# Side-chain changes in a nanobody designed against a Labrys DUF4279 protein

Target, a DUF4279 domain-containing protein from Labrys (possibly one domain of it): MSNVVPFGRKKQDDENSQQDMQRFDVQLFIVHPSIEPDEITAAIGLEPTRQHPAGKPRVTPKGTSLPGVYPDTRWRYSERHHVEEQWFASSVEELVDRLLPHKSFLLGLRESGGETCVIVQFLGDGYFGDEVPLRTLAKLVELGLDFGIEVFDVPQN

Starting nanobody (VHH): QVQLQESGGGLVQAGGSLRLSCAASGTTSSIGLMGWYRQAPGKERELVAGIRRNGYTTYADSVKSRFTISRDNAKNTVYLQMNSLKPEDTAVYYCAAMGIGSIDAIYWGQGTQVTVSS

A model of the two together, with the target as the first chain:
């Protein structure tokens, strides 16, 4: 792998360090005008990394009140991966395959005003090239899932 | 990163109409929801209407059939048409936006006063 210098030498120890810092997150992100977030968790069996229900008063993670209520339900499941273990297209397909049994539920969310998306977040400098094969794209279409990409500067928390 | 500028507030007689505008600037391609909240003195800031990137709209029950939210994507602008205004609609109206990937953060405008006289 590599986008800068050869291995076997620590020159640019930097090069090995840059490769070690390269990570990506594969996420399922759901936004819906009214569904309770726990209904999503119960239906698809993934524990969210973050969520809030529509209509509840807004608070910081530490509990400090913020103005207004959440305008919609937001539900996010996230998995972190390192590029030296596998490239992102394989991780996307693995997540999508876990979602296939839940097709009716996911399509129902979109029919009732929701948005459903698989997002890849790239963290770190360097090359993130990969191919999302037709079979994976077909599954995304079948499940009604948009595909999103986010790229962050290094380092990203 | 997203800045919101409201306009169109003012004083209007009961039964009248106003149209609020909210222009977004900055990283606007990442906005997934825009909408309006309002806050009367001594009250909590409440959601009035929202419009999602996919076109789905929501309204508070108190304003259904009287208010219409709409969007001009070319101008990154959201409008709130307020008809049949009542004194209880008097409030500061805030434009709000949430990013597509945002879970908690709301960007707020500065607010515009709407006063409905009886």
């Amino acid at each position: 792998m590599s986008n800068v210098v050869p291995f076997g030498r620590k020159k640019q120890d930097d090069e090995n360090s840059q490769q070690d810092m390269q990570r990506f997150d594969v996420q399922l992100f759901i936004v819906h005008p009214s569904i309770e977030p726990d209904e999503i968790t119960a239906a698809i069996g993934l524990e969210p990394t973050r969520q809030h229900p529509a209509g509840k008063p807004r608070v910081t993670p530490k509990g400090t009140s913020l103005p207004g209520v959440y305008p919609d339900t937001r539900w996010r499941y996230s998995e972190r991966h390192h590029v030296e273990e596998q490239w992102f297209a394989s991780s996307v397909e693995e997540l999508v395959d876990r979602l296939l049994p839940h097709k009716s539920f996911l399509l129902g969310l979109r029919e009732s005003g929701g948005e459903t998306c698989v997002i890849v977040q790239f963290l770190g400098d360097g090359y993130f090239g990969d191919e999302v094969p037709l079979r994976t794209l077909a599954k995304l279409v079948e499940l009604g899932l948009d595909f999103g990409i986010e790229v962050f500067d290094v380092p990203q928390n | 990163q997203v800045q919101l500028q409201e306009s169109g507030g003012g004083l209007v007689q009961a039964g009248g109409s106003l149209r609020l505008s909210c222009a977004a600037s900055g990283t606007t391609s990442s906005i997934g929801l825009m909408g309006w909240y309002r806050q009367a003195p001594g009250k909590e800031r409440e959601l009035v209407a929202g419009i999602r990137r996919n076109g789905y709209t929501t309204y508070a029950d108190s304003v259904k059939s009287r208010f219409t939210i709409s969007r001009d994507n070319a101008k990154n602008t959201v409008y709130l048409q307020m008809n049949s205004l009542k004194p209880e609609d008097t409030a500061v109206y805030y434009c709000a936006a949430m990013g597509i990937g945002s879970i908690d953060a709301i960007y707020w405008g500065q607010g515009t006063q709407v006063t409905v006289s009886s």

The site spans several target strands and the loops around R58 and P67–D72. The binder's CDR3 hydrogen-bonds through its backbone to target H52, R58, R74 and R76, and binder D104 forms a salt bridge with target R50. Binder framework residues Y37, R45, L47 and W108 cover the target's P67–P71 stretch, while CDR2 meets target P33, D72, S112, G113 and E115.

All structures and binding effects here are a model's plausible estimates, not measurements. Numbering is sequential along each chain and follows no antibody scheme. Each variant changes the binder and is compared with the current lead, initially the starting nanobody.

## I106S

I106S in CDR3 causes a large predicted loss of binding. The isoleucine rests against target R58, whereas the serine variant cannot be placed reliably. A small polar side chain probably gives too little cover to the arginine's hydrocarbon stem.

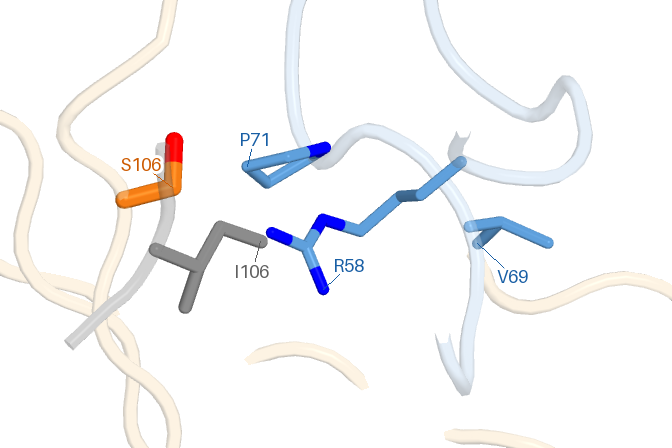
I106S beside target R58, V69 and P71, with the old side chain gray, the new one orange and target residues blue. These views use one predicted model apiece and draw its polar contacts as dashes; a bond that most other predictions lack is treated as absent in the text.

## I103S

With I103S, also in CDR3, predicted binding is essentially unchanged. Isoleucine lies against target F29, R50 and R74, with a backbone hydrogen bond to target H52; serine only grazes R74. Binder S102 and D104 lose their backbone bonds to target R74 and R58, but S102 finds new hydrogen bonds to target Q121 and E150, which may compensate. The change is not kept.

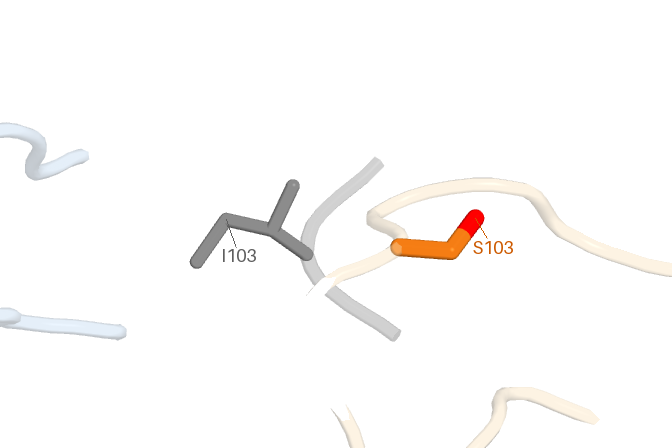
I103S, with the old binder laid onto the new pose and no target residue near enough to draw.

## L33R and R53L

Combining L33R in CDR1 with R53L in CDR2 sharply reduces predicted binding. Binder L33 sits against target P71 and binder R53 only brushes target E115; the variant has no dependable pose. Arginine may fit poorly between target P71 and R74, but neither change is tested alone.

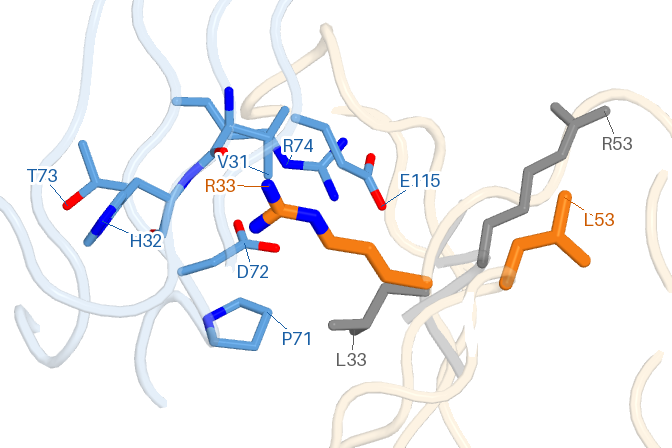
L33R and R53L, laid onto the earlier pose, near target P71, D72, R74 and E115.

## S102K and I103V

The CDR3 pair S102K and I103V reduces predicted binding. Both positions keep their backbone bonds, to target R74 and H52 respectively. Valine touches target R50 and H52 but lacks isoleucine's contacts with F29 and R74. Since serine is tolerated at 103, lost bulk is an incomplete explanation; the added lysine may also be unwelcome among the target's arginines.

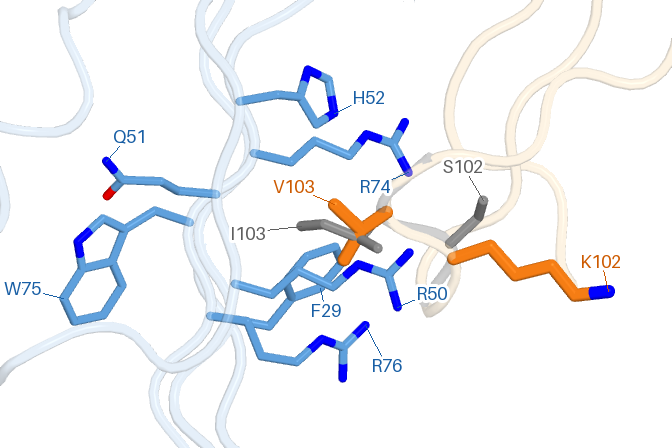
S102K and I103V with target F29, R50, H52, R74 and R76.

## R52N

R52N in CDR2 improves predicted binding. Arginine's salt bridges to target D72 and E115 disappear, while asparagine stays against E115 and hydrogen-bonds to the backbone of target G113. Exposed salt bridges often yield little once water is displaced and a long side chain is immobilized, so the compact amide may be the better fit. This variant becomes the current lead.

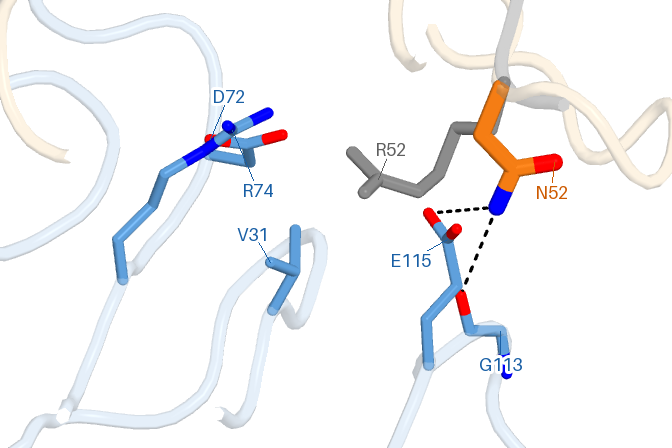
R52N with target D72, R74, G113 and E115.

## I106V

A large predicted loss follows I106V. Isoleucine's contact with target R58 gives way to an uncertain binding mode. Valine is also branched and nonpolar but is one carbon smaller, which suggests that reach matters here as well as hydrophobicity.

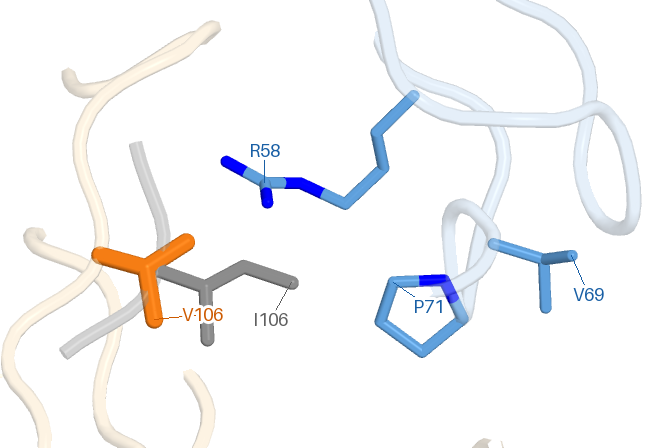
I106V with target R58, V69 and P71.

## I103M and A105N

Together, I103M and A105N in CDR3 give a predicted gain. Methionine retains isoleucine's contacts in the current lead, with target F29, R50, R74 and R76 and the backbone bond to H52, and also reaches Q51. Binder residue 105 only skims target R58 before and after, while binder D104 gains a hydrogen bond to target Y70. Flexible methionine may settle better among these side chains, though the two changes cannot be credited separately. Both are carried forward.

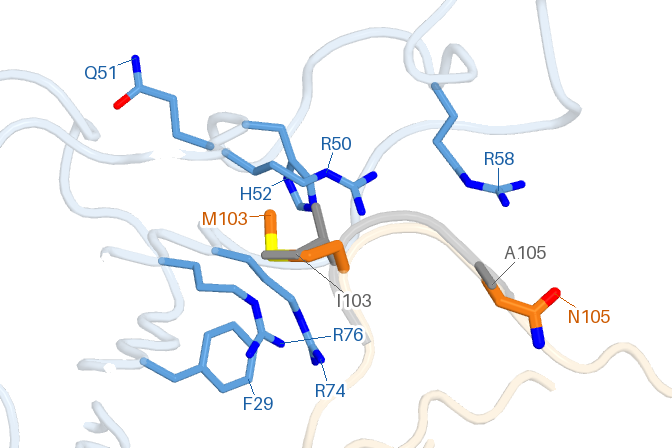
I103M and A105N with target F29, R50, Q51, H52 and R58.

## N52K and N105S

Predicted binding falls steeply with N52K in CDR2 and N105S in CDR3. Binder N52 bonds to the target G113 backbone and binder N105 has only marginal contact with target R58; after the changes, no reliable complex emerges. Lysine may be unable to reproduce the short amide's bond, but the starting design binds in the model with arginine here, and N105S could contribute.

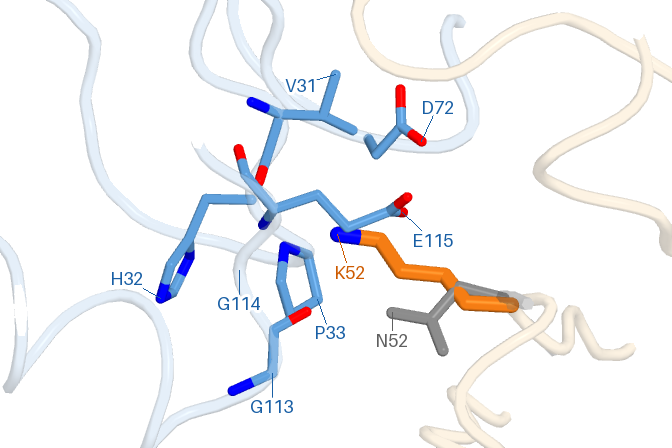
N52K, laid onto the earlier pose, near target P33, D72, G113 and E115.

## M98K and M103I

M98K with M103I, both in CDR3, brings a large predicted loss. Binder M98 lies against target P71 and R74, and binder M103 against the patch around target F29; the variant's placement is unresolved. Because isoleucine serves at 103 in earlier leads, suspicion falls on the lysine, which would put positive charge beside target R74.

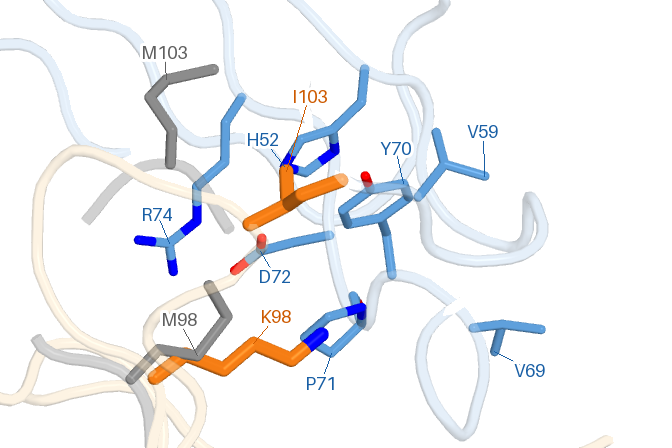
M98K and M103I, laid onto the earlier pose, near target H52, P71 and R74.

## L33V

L33V in CDR1 leaves predicted binding about the same. Both leucine and valine contact target P71, so a smaller aliphatic side chain appears sufficient against the proline ring. The current lead retains leucine.

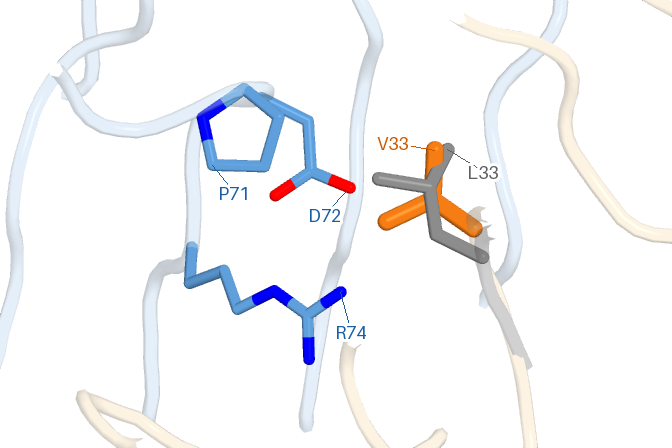
L33V with target P71, D72 and R74.

## G101F

Predicted binding is improved by G101F in CDR3. Glycine offers only a backbone hydrogen bond to target R76. Phenylalanine preserves it and lays its ring against target I119, G148 and E150. The gain plausibly comes from covering unused strand surface, where the target's glycine leaves room for a ring. This variant is now the current lead.

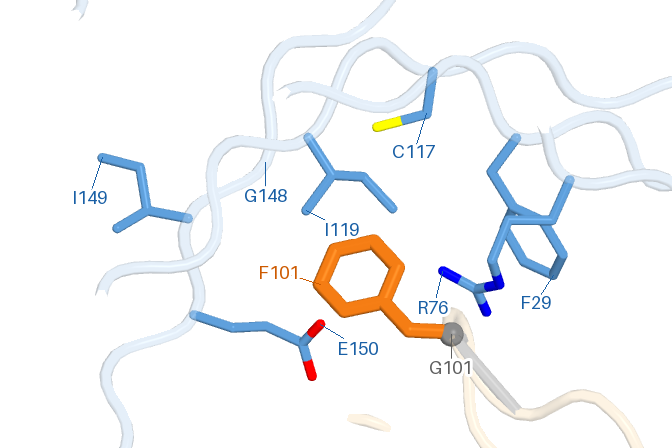
G101F with target R76, I119, G148 and E150.

## M103K

M103K greatly reduces predicted binding. Methionine's contacts with target F29, R50, Q51, H52, R74 and R76 vanish, and lysine finds no consistent partner. Binder S102 trades target R74 for Q121 and E150, and binder D104 loses its bonds to target R58 and Y70. The tolerated I103S shows a similar rearrangement, so the likelier distinction is lysine's positive charge near three target arginines.

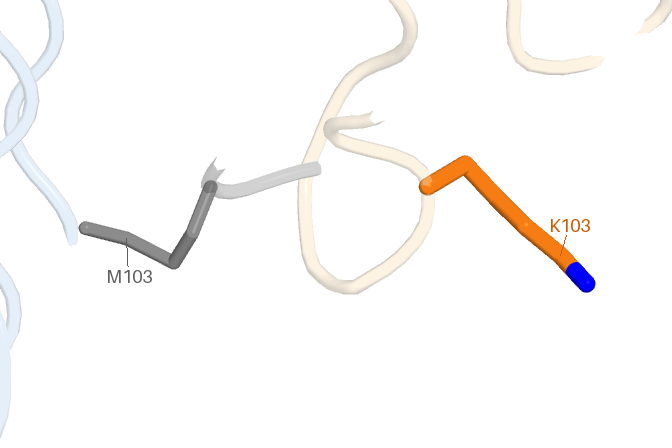
M103K, with the old binder laid onto the new pose and no target residue near enough to draw.

## I106E

The result of I106E is a large predicted loss. Although opposite in charge to target R58, glutamate holds no lasting contact in place of isoleucine's. Binder D104 switches its salt bridge from target R50 to R58, binder G99 loses its backbone bond to target R74, and binder Y37 leaves target G68. A new hydrogen bond from binder N52 to target E115 evidently does not compensate. Nonpolar contact at 106 may help hold CDR3 in position.

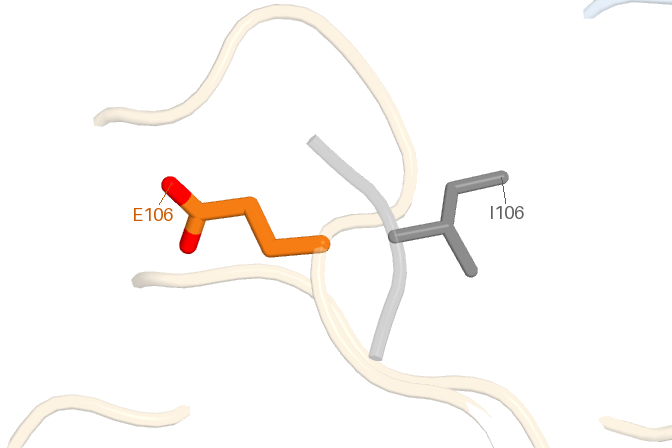
I106E, with the old binder laid onto the new pose and no target residue near enough to draw.

## F101W and I106E

Pairing F101W with I106E leaves predicted binding far below that of the current lead. Tryptophan keeps phenylalanine's contacts and adds target F29, C117 and I149, and here glutamate does form a salt bridge with target R58. However, binder D104 loses its bonds to target R58 and Y70, and binder W108 leaves target P67. I106E is damaging alone and could account for the result, so tryptophan's own effect remains unknown.

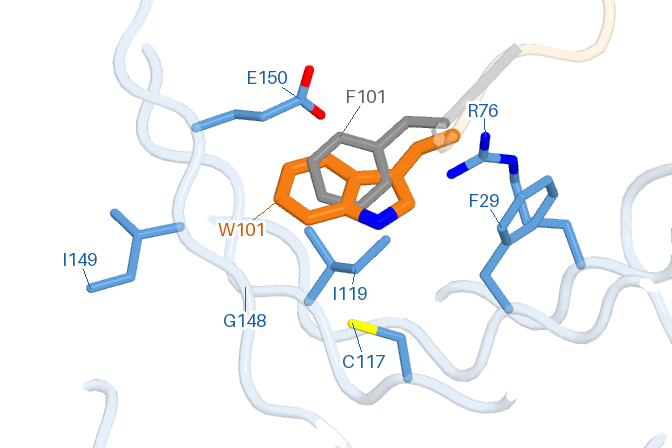
F101W with target F29, C117, I119, G148, I149 and E150.

## N54H and Y56W

N54H and Y56W in CDR2 have little net effect on predicted binding. Histidine rests against target E115, which asparagine only grazes, and tryptophan covers the same target P33, S112 and G113 as tyrosine. The extra bulk apparently adds little at this edge, and neither change is kept.

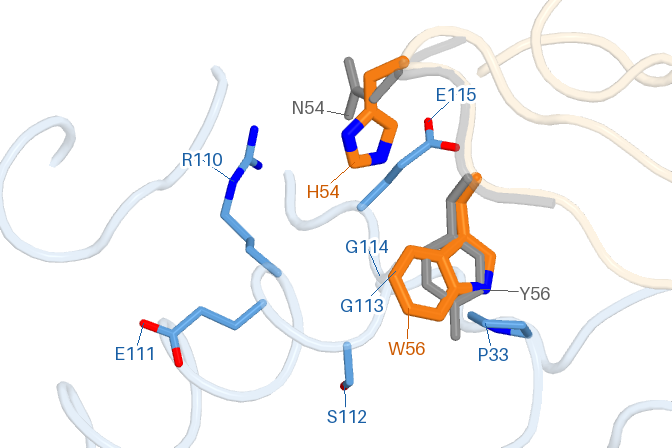
N54H and Y56W with target P33, S112, G113 and E115.

## The resulting design and the target's preferences

The best design carries R52N, G101F, I103M and A105N. Its predicted binding is much improved over the start, and its interface is modelled with confidence.

Final nanobody: QVQLQESGGGLVQAGGSLRLSCAASGTTSSIGLMGWYRQAPGKERELVAGINRNGYTTYADSVKSRFTISRDNAKNTVYLQMNSLKPEDTAVYYCAAMGIFSMDNIYWGQGTQVTVSS

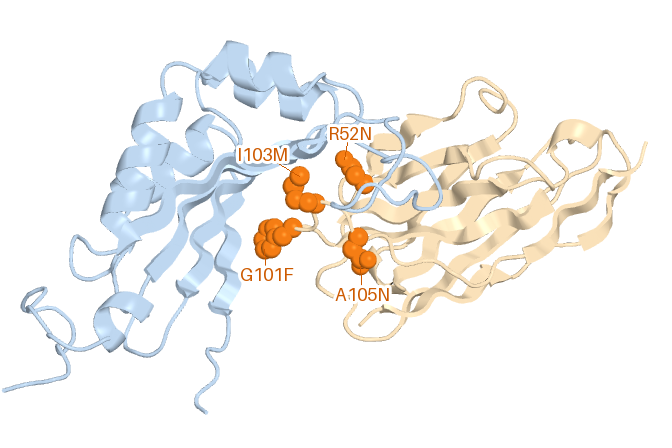
The final complex, with the target pale blue, the binder pale orange and side chains that differ from the start as orange spheres.

The predictions favor a CDR3 that hydrogen-bonds through its backbone to target H52, R58, R74 and R76 and offers mostly nonpolar side chains to this arginine-rich surface. In the binder, that means isoleucine at 106 against target R58, phenylalanine at 101 over target I119 and G148, and methionine at 98 and 103, the latter introduced together with N105. In CDR2, asparagine at 52 is preferred to arginine, while 56 accepts tyrosine or tryptophan and CDR1 position 33 accepts leucine or valine. Binder D104, paired with target R50, and the framework contacts with target P67–P71 complete the interface, though neither is varied directly.

The predictions argue against serine, valine or glutamate at binder 106 and against lysine at 103. New positive charges at 33, 52, 98 and 102 also accompany predicted losses, but only in paired changes, so those warnings are less certain.